Substitutions in a minibinder directed against the phosphocarrier protein HPr

The binder covers a largely helical face of HPr from Lachnospiraceae, where exposed methionine, leucine, isoleucine and valine side chains are bordered by arginines and asparagines. The starting design, a 92-residue minibinder, meets this surface mainly through helices 1 and 3. None of these binders has been made or assayed, and both the structures and the effects on binding are predictions.

Target sequence: MKQFDFVVQASVGIHARPAMQLVNLTRKFQSNIKLSYNGNSANAKNIVSVLMLRANQGAEVVFLINGPDEEEAYKQLQEFCETNL

Starting binder sequence: SVEEEYFDEFLKFLPKDAREHLLKLVEKAVKTGDEELLDALNEMLLHFLKMIEKDPEKAAEIAIKRFEEFKKNGGSEIEFLKKATKEYKKLQ

Each mutant is built on the best design so far and compared with it. All substitutions are in the binder, and residues of the target are marked as HPr.

1. Leu38→Ser + Asn42→Ser. In helix 3, Leu38 rests on HPr Val48 and hydrogen-bonds through its backbone to HPr Asn46, while Asn42 bonds to the backbone of HPr Lys45 and Ile47. Predicted affinity is higher, and both substitutions are carried forward. Ser38 hydrogen-bonds to HPr Asn46, Ser42 keeps the bond to HPr Ile47, and binder Lys50 gains one to HPr Asn24. Small polar side chains may let the helix settle more closely.

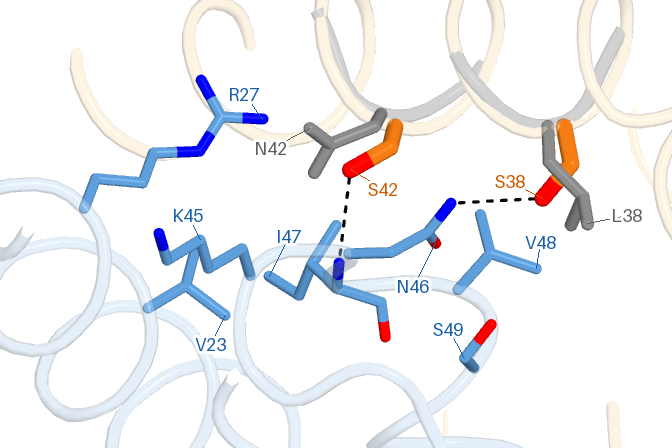
Leu38→Ser + Asn42→Ser near HPr Asn46, Ile47 and Val48, with old side chains gray, new ones orange and target residues blue. Dashes in these pictures mark polar contacts in a single prediction; the discussion ignores those that don't recur across predictions.

2. Glu5→Gln + Glu9→Asp + Asp39→Glu + Glu53→Leu. In helix 1, Glu5 grazes HPr His15, and Glu9 grazes HPr Ala16 and Arg17. In helix 3, Asp39 hydrogen-bonds to HPr Asn46 and Glu53 forms a salt bridge with HPr Arg17. Computed binding goes down sharply. Asp9 and Leu53 lie against HPr Ala16 and Met20, respectively, but the hydrogen bond and salt bridge disappear, which probably outweighs that packing.

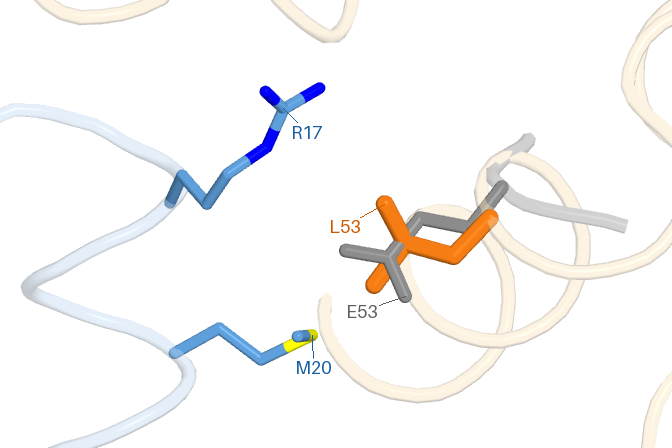
Glu53→Leu beside HPr Arg17 and Met20.

3. Leu45→Gly + Leu49→Pro. Within helix 3, Leu45 lightly contacts HPr Ile47 and Val48, and Leu49 sits against HPr Ala16. The pair is computed to be highly unfavorable. No reliable binding arrangement emerges, plausibly because glycine and proline both destabilize helices.

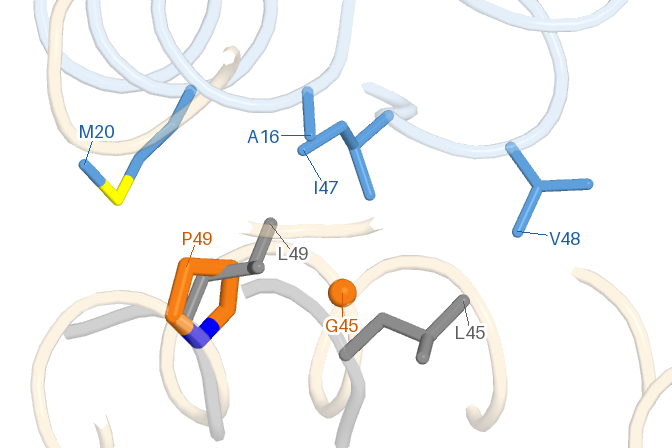
Leu45→Gly + Leu49→Pro overlaid on the earlier design's pose, with HPr Ala16, Ile47 and Val48.

4. Tyr6→Ala + Ser38→Lys + Ser42→Phe + Lys50→Asp. Tyr6, in helix 1, covers HPr Ile14, His15 and Arg54. The other three hydrogen-bond to HPr Asn46, the Ile47 backbone and Asn24, respectively. Predicted affinity is far lower, and the binder cannot be placed with confidence. Removing one ring and crowding another into the small site at position 42 could both contribute.

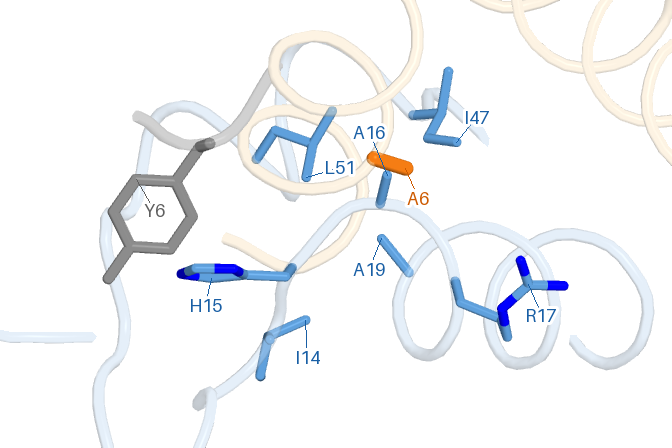
Tyr6→Ala overlaid on the earlier design's pose, with HPr Ile14, His15 and Leu51.

5. Tyr6→Ala + Leu49→Pro. Besides its packing, Tyr6 hydrogen-bonds to the backbone of HPr Arg54, while Leu49 contacts HPr Ala16. Computed binding goes down steeply, leaving no dependable model of the complex. Both main binding helices are probably compromised, one by lost packing and the other by proline.

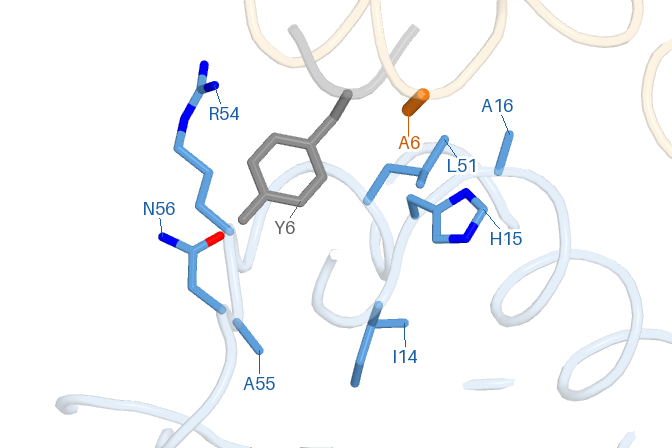
Tyr6→Ala among HPr Ile14, His15 and Arg54.

6. Lys50→Glu + Glu87→Asp. Lys50, in helix 3, hydrogen-bonds to HPr Asn24, whereas Glu87, in helix 5, has no lasting target contact. Predicted affinity is essentially unchanged, and the pair is not kept. Glu50 also bonds to HPr Asn24, whose amide can both donate and accept, which may explain why charge reversal is tolerated.

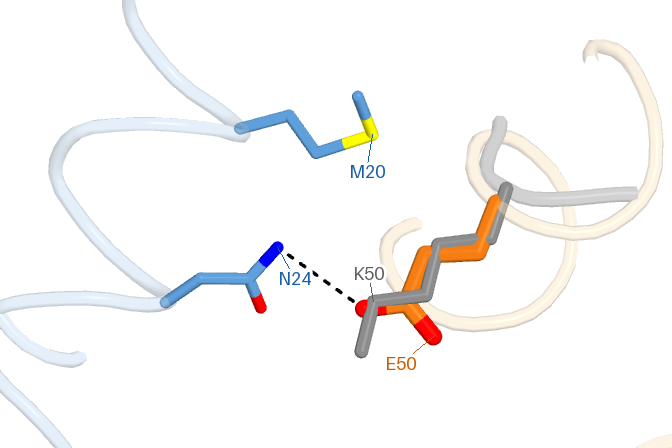
Lys50→Glu near HPr Met20 and Asn24.

7. Leu49→Glu + Ala60→Lys. Leu49 lies against HPr Ala16, and Ala60 is off the interface in helix 4. The mutant is computed to be favorable and becomes the best design so far. Glu49, Glu9 and Phe10 now meet HPr Met20, and Tyr6 gains a backbone-to-backbone hydrogen bond with HPr Ala16. Binder Leu46 leaves HPr Met20, and Lys50 loses its hydrogen bond. The pattern suggests a small repositioning that engages helix 1 more fully.

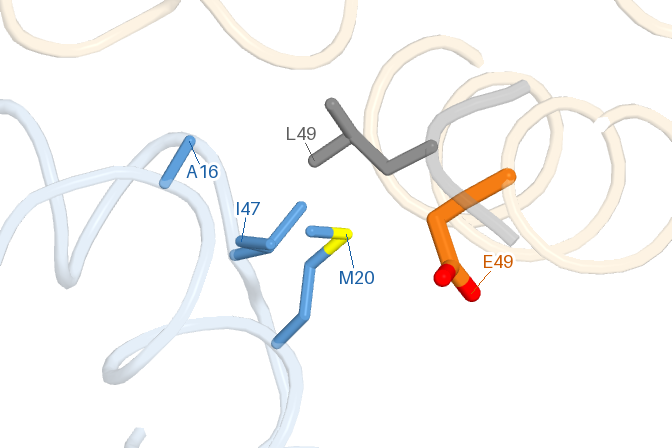
Leu49→Glu with HPr Ala16, Met20 and Ile47.

8. Asp39→Tyr + Ser42→Tyr. Asp39 hydrogen-bonds to HPr Asn46, and Ser42 sits against that residue while bonding to the HPr Ile47 backbone. Predicted affinity is much lower, with no trustworthy placement of the binder. Two aromatic rings are probably too bulky for this close polar contact.

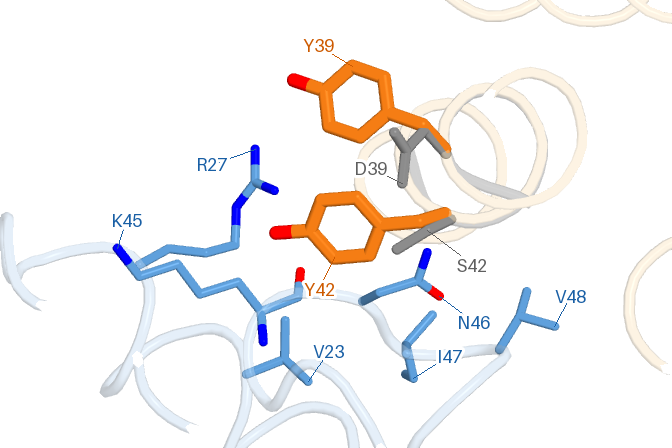
Asp39→Tyr + Ser42→Tyr overlaid on the earlier design's pose, with HPr Lys45, Asn46 and Ile47.

9. Tyr6→Met + Phe48→Met. Tyr6 now contacts HPr Ile14, His15, Leu51 and Arg54 and hydrogen-bonds to HPr Ala16 and Asn56. Phe48, in helix 3, has no consistent target partner. Computed binding goes down. Met6 retains HPr His15, Leu51 and the backbone bond to Ala16 but loses the rest. The cost could lie there or in the binder's own packing around position 48.

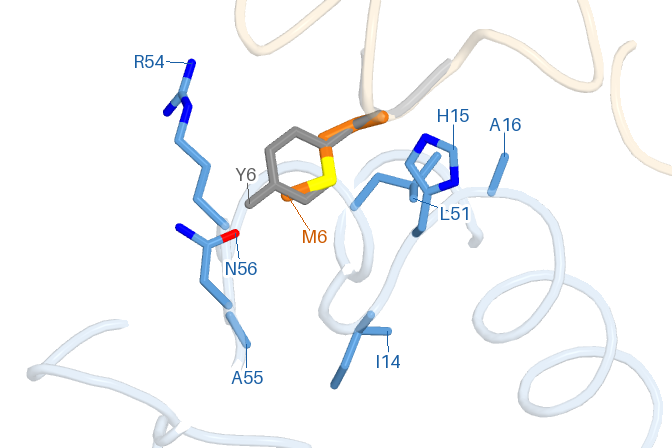
Tyr6→Met near HPr His15, Leu51 and Asn56.

10. Glu3→Asp + Tyr6→Ala + Ser38→Lys + Asp55→Asn. Glu3, in helix 1, touches HPr Met52 and forms a salt bridge with HPr Arg54. Tyr6 fills its site beside HPr His15, Ser38 bonds to HPr Asn46, and Asp55 occupies a loop off the interface. The combination is computed to be unfavorable. Lys38 bonds to HPr Asn46 through its backbone, but Asp3 and Ala6 only skim the target, suggesting that the shortened side chains loosen helix 1.

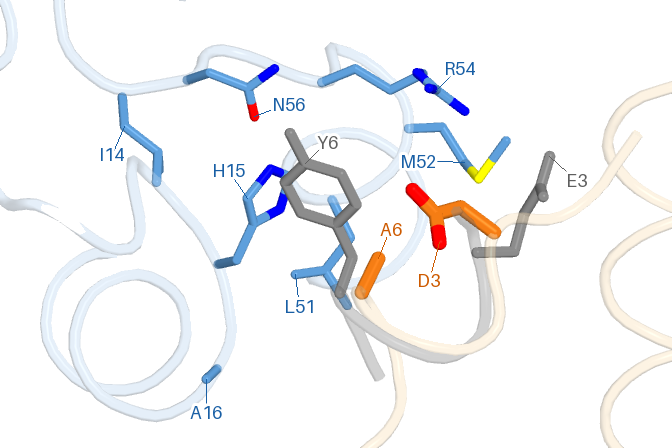
Glu3→Asp + Tyr6→Ala with HPr His15, Met52 and Arg54.

11. Glu3→Val + Tyr6→Met + Val26→Ile + Met44→Leu. Glu3 pairs with HPr Arg54, Tyr6 spans HPr Ile14, His15, Leu51 and Arg54, and Val26 reaches HPr Met52 from helix 2. Met44, in helix 3, has no stable target contact. Computed binding goes up, and all four are carried forward. Val3 rests on HPr Met52, Met6 on HPr His15, Leu51 and Arg54, and Ile26 brushes HPr Val48. Binder Val2, Phe7 and Phe10 gain contacts with HPr Arg54, Val48 and Leu51, respectively. Broader nonpolar packing may offset the lost salt bridge. Since Tyr6→Met also occurs in mutant 9, the accompanying substitutions appear to decide the result.

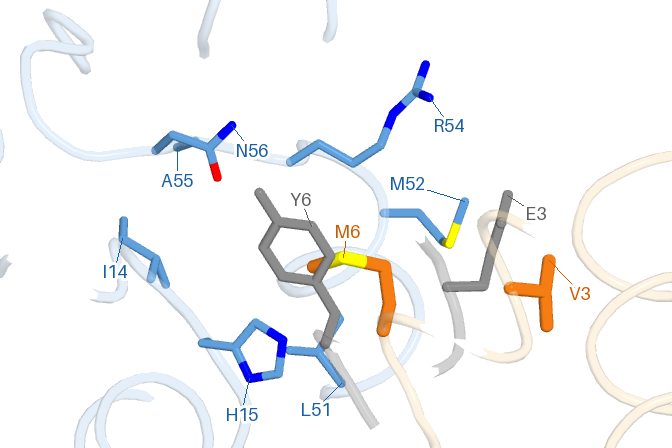
Glu3→Val + Tyr6→Met with HPr His15, Leu51, Met52 and Arg54.

12. Leu46→Tyr + His47→Gln. In helix 3, Leu46 nestles among HPr Val23, Arg27 and Ile47, and His47 just reaches HPr Arg27. Predicted affinity is lower. Tyr46 adds contact with HPr Met20 and a hydrogen bond to HPr Asn24 but loses HPr Ile47, and Gln47 has no steady partner. Leucine's fit in this nonpolar site may matter more than an added polar bond.

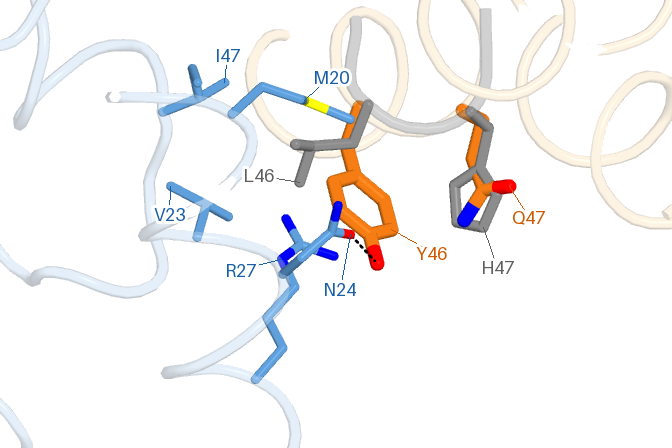
Leu46→Tyr + His47→Gln beside HPr Val23, Asn24, Arg27 and Ile47.

13. Met6→Asn + Glu9→Trp. Met6 lies on HPr His15, Leu51 and Arg54, and Glu9 on HPr Ala16. This pair is computed to be unfavorable. Trp9 reaches HPr Ala16 and Met20, but Asn6 makes only glancing contacts and binder Phe10 loses HPr Ala16. The large indole may displace its neighbor while the short amide underfills its site.

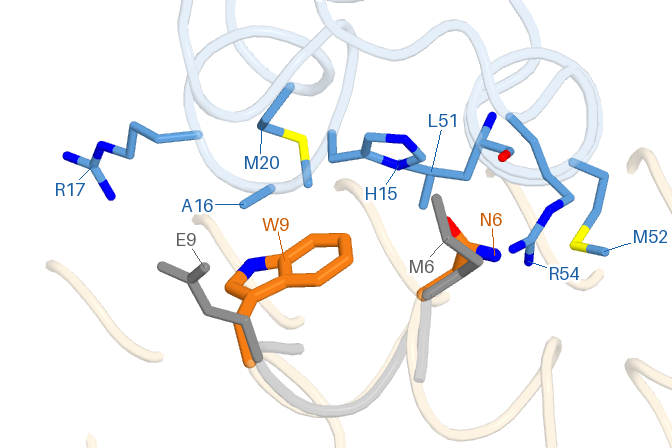
Met6→Asn + Glu9→Trp with HPr His15, Ala16, Met20 and Leu51.

14. Ala18→Val + Asp39→Asn. Ala18 lies off the interface in helix 2, and Asp39 hydrogen-bonds to HPr Asn46. Computed binding stays about level, so neither is adopted. Asn39 preserves the bond, implying that this contact does not require a negative charge.

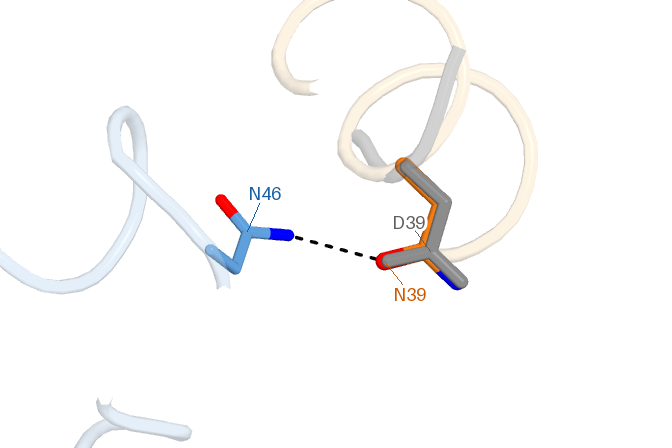
Asp39→Asn next to HPr Asn46.

15. Asp39→Pro + Glu53→Pro. Asp39 bonds to HPr Asn46, while Glu53 now makes only marginal contact with HPr Arg17. A large drop in computed binding follows, and the complex has no well-defined geometry. Proline lacks the backbone amide hydrogen, so two of them probably disrupt helix 3.

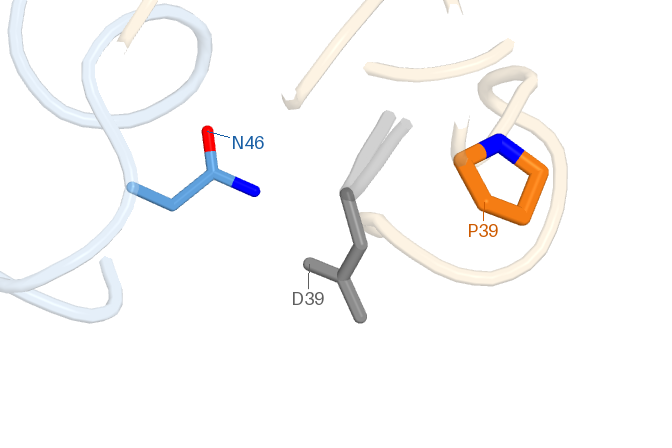
Asp39→Pro overlaid on the earlier design's pose, with HPr Asn46.

16. Phe7→Ile + Glu53→Tyr. Phe7, in helix 1, covers HPr Val48, Leu51 and Met52, and Glu53 grazes HPr Arg17. Predicted affinity is far lower. Ile7 keeps only HPr Leu51, Tyr53 finds no lasting partner, and binder Glu9, Phe10 and Leu46 also lose packing. Isoleucine seems unable to span the nonpolar patch, although removing the acid near HPr Arg17 may contribute.

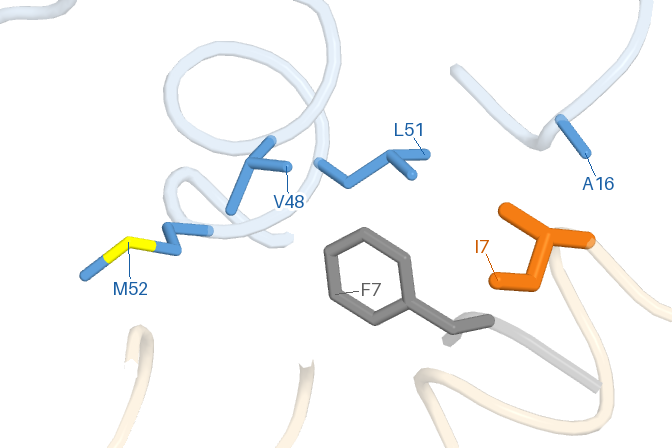
Phe7→Ile facing HPr Val48, Leu51 and Met52.

17. Phe10→Ile + Ser42→Asn. From helix 1, Phe10 bridges HPr Ala16, Met20, Ile47 and Leu51, while Ser42 bonds to the HPr Ile47 backbone. The mutant is computed to be strongly unfavorable. Asn42 regains its bond to the HPr Lys45 backbone, but Ile10 loses HPr Ile47 and Leu51, and binder Leu46 also leaves HPr Ile47. The restored hydrogen bond apparently cannot replace this central packing.

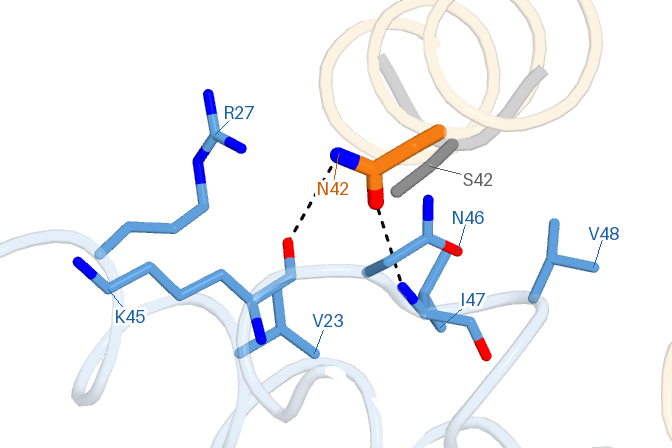
Ser42→Asn near HPr Lys45, Asn46 and Ile47.

18. His47→Ala + Lys82→Arg. His47 lightly touches HPr Arg27, and Lys82, in helix 5, has no persistent target contact. There is little change in predicted affinity, and the pair is set aside. Neither new residue engages the target, though binder Lys89 comes near the like charge of HPr Arg27. The histidine appears dispensable.

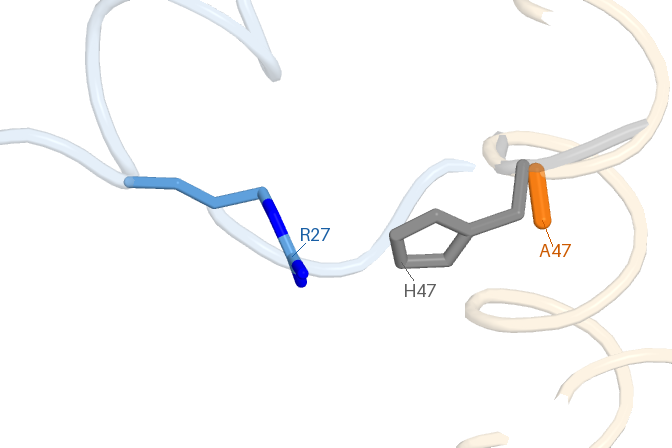
His47→Ala beside HPr Arg27.

19. Met6→Lys + His21→Phe. Met6 contacts HPr His15, Leu51 and Arg54, while His21 is off the interface in helix 2. Computed binding is about the same, and the best design so far is retained. Lys6 only skims HPr Ile14, Ala16, Leu51 and Asn56, and Phe21 stays unengaged. The contacts do not explain why the lost packing costs so little.

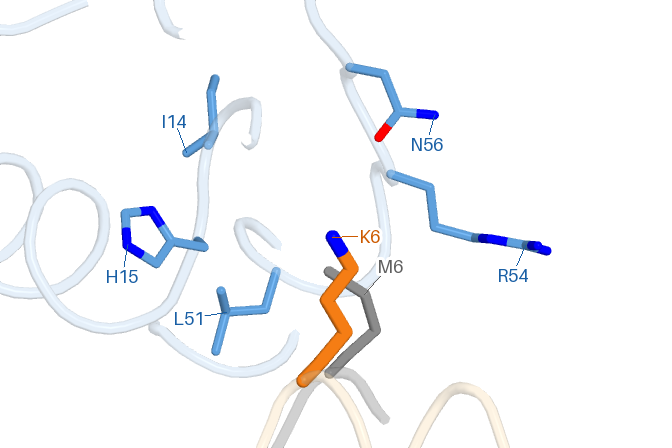
Met6→Lys among HPr Ile14, His15, Leu51 and Arg54.

The best design overall is mutant 11, which has a confidently modelled interface and much higher predicted affinity than the starting design. It carries Glu3→Val + Tyr6→Met + Val26→Ile + Leu38→Ser + Asn42→Ser + Met44→Leu + Leu49→Glu + Ala60→Lys.

Final binder sequence: SVVEEMFDEFLKFLPKDAREHLLKLIEKAVKTGDEELSDALSELLLHFEKMIEKDPEKAKEIAIKRFEEFKKNGGSEIEFLKKATKEYKKLQ

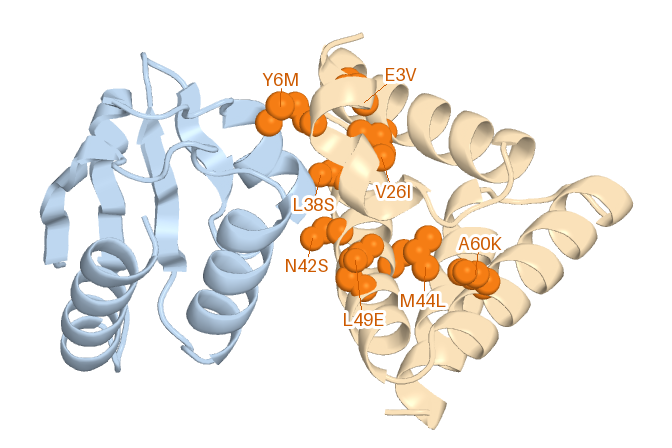
The final complex, with HPr pale blue, the binder pale orange and side chains that differ from the start as orange spheres.

Because every mutant combines substitutions, preferences at single positions are inferred. The predictions favor a nonpolar center, with phenylalanines at binder positions 7 and 10 covering HPr Met20, Ile47, Val48, Leu51 and Met52, and leucine at 46 against HPr Val23 and Ile47. Valines at 2, 3 and 30 extend the packing around HPr Met52 and Arg54. Position 6 accommodates tyrosine, methionine or lysine depending on context, whereas mutants with the shorter alanine or asparagine fare worse.

Along helix 3, the predictions favor small hydrogen-bonding residues near HPr Asn46: serine at 38 and 42, and aspartate or asparagine at 39. The best design also has glutamates at 43, paired with HPr Arg27, at 49, against HPr Met20, and at 53, near HPr Arg17. The changes they disfavor are aromatic bulk at 39, 42 or 46, isoleucine in place of either central phenylalanine, loss of Glu53, and proline or glycine within helix 3.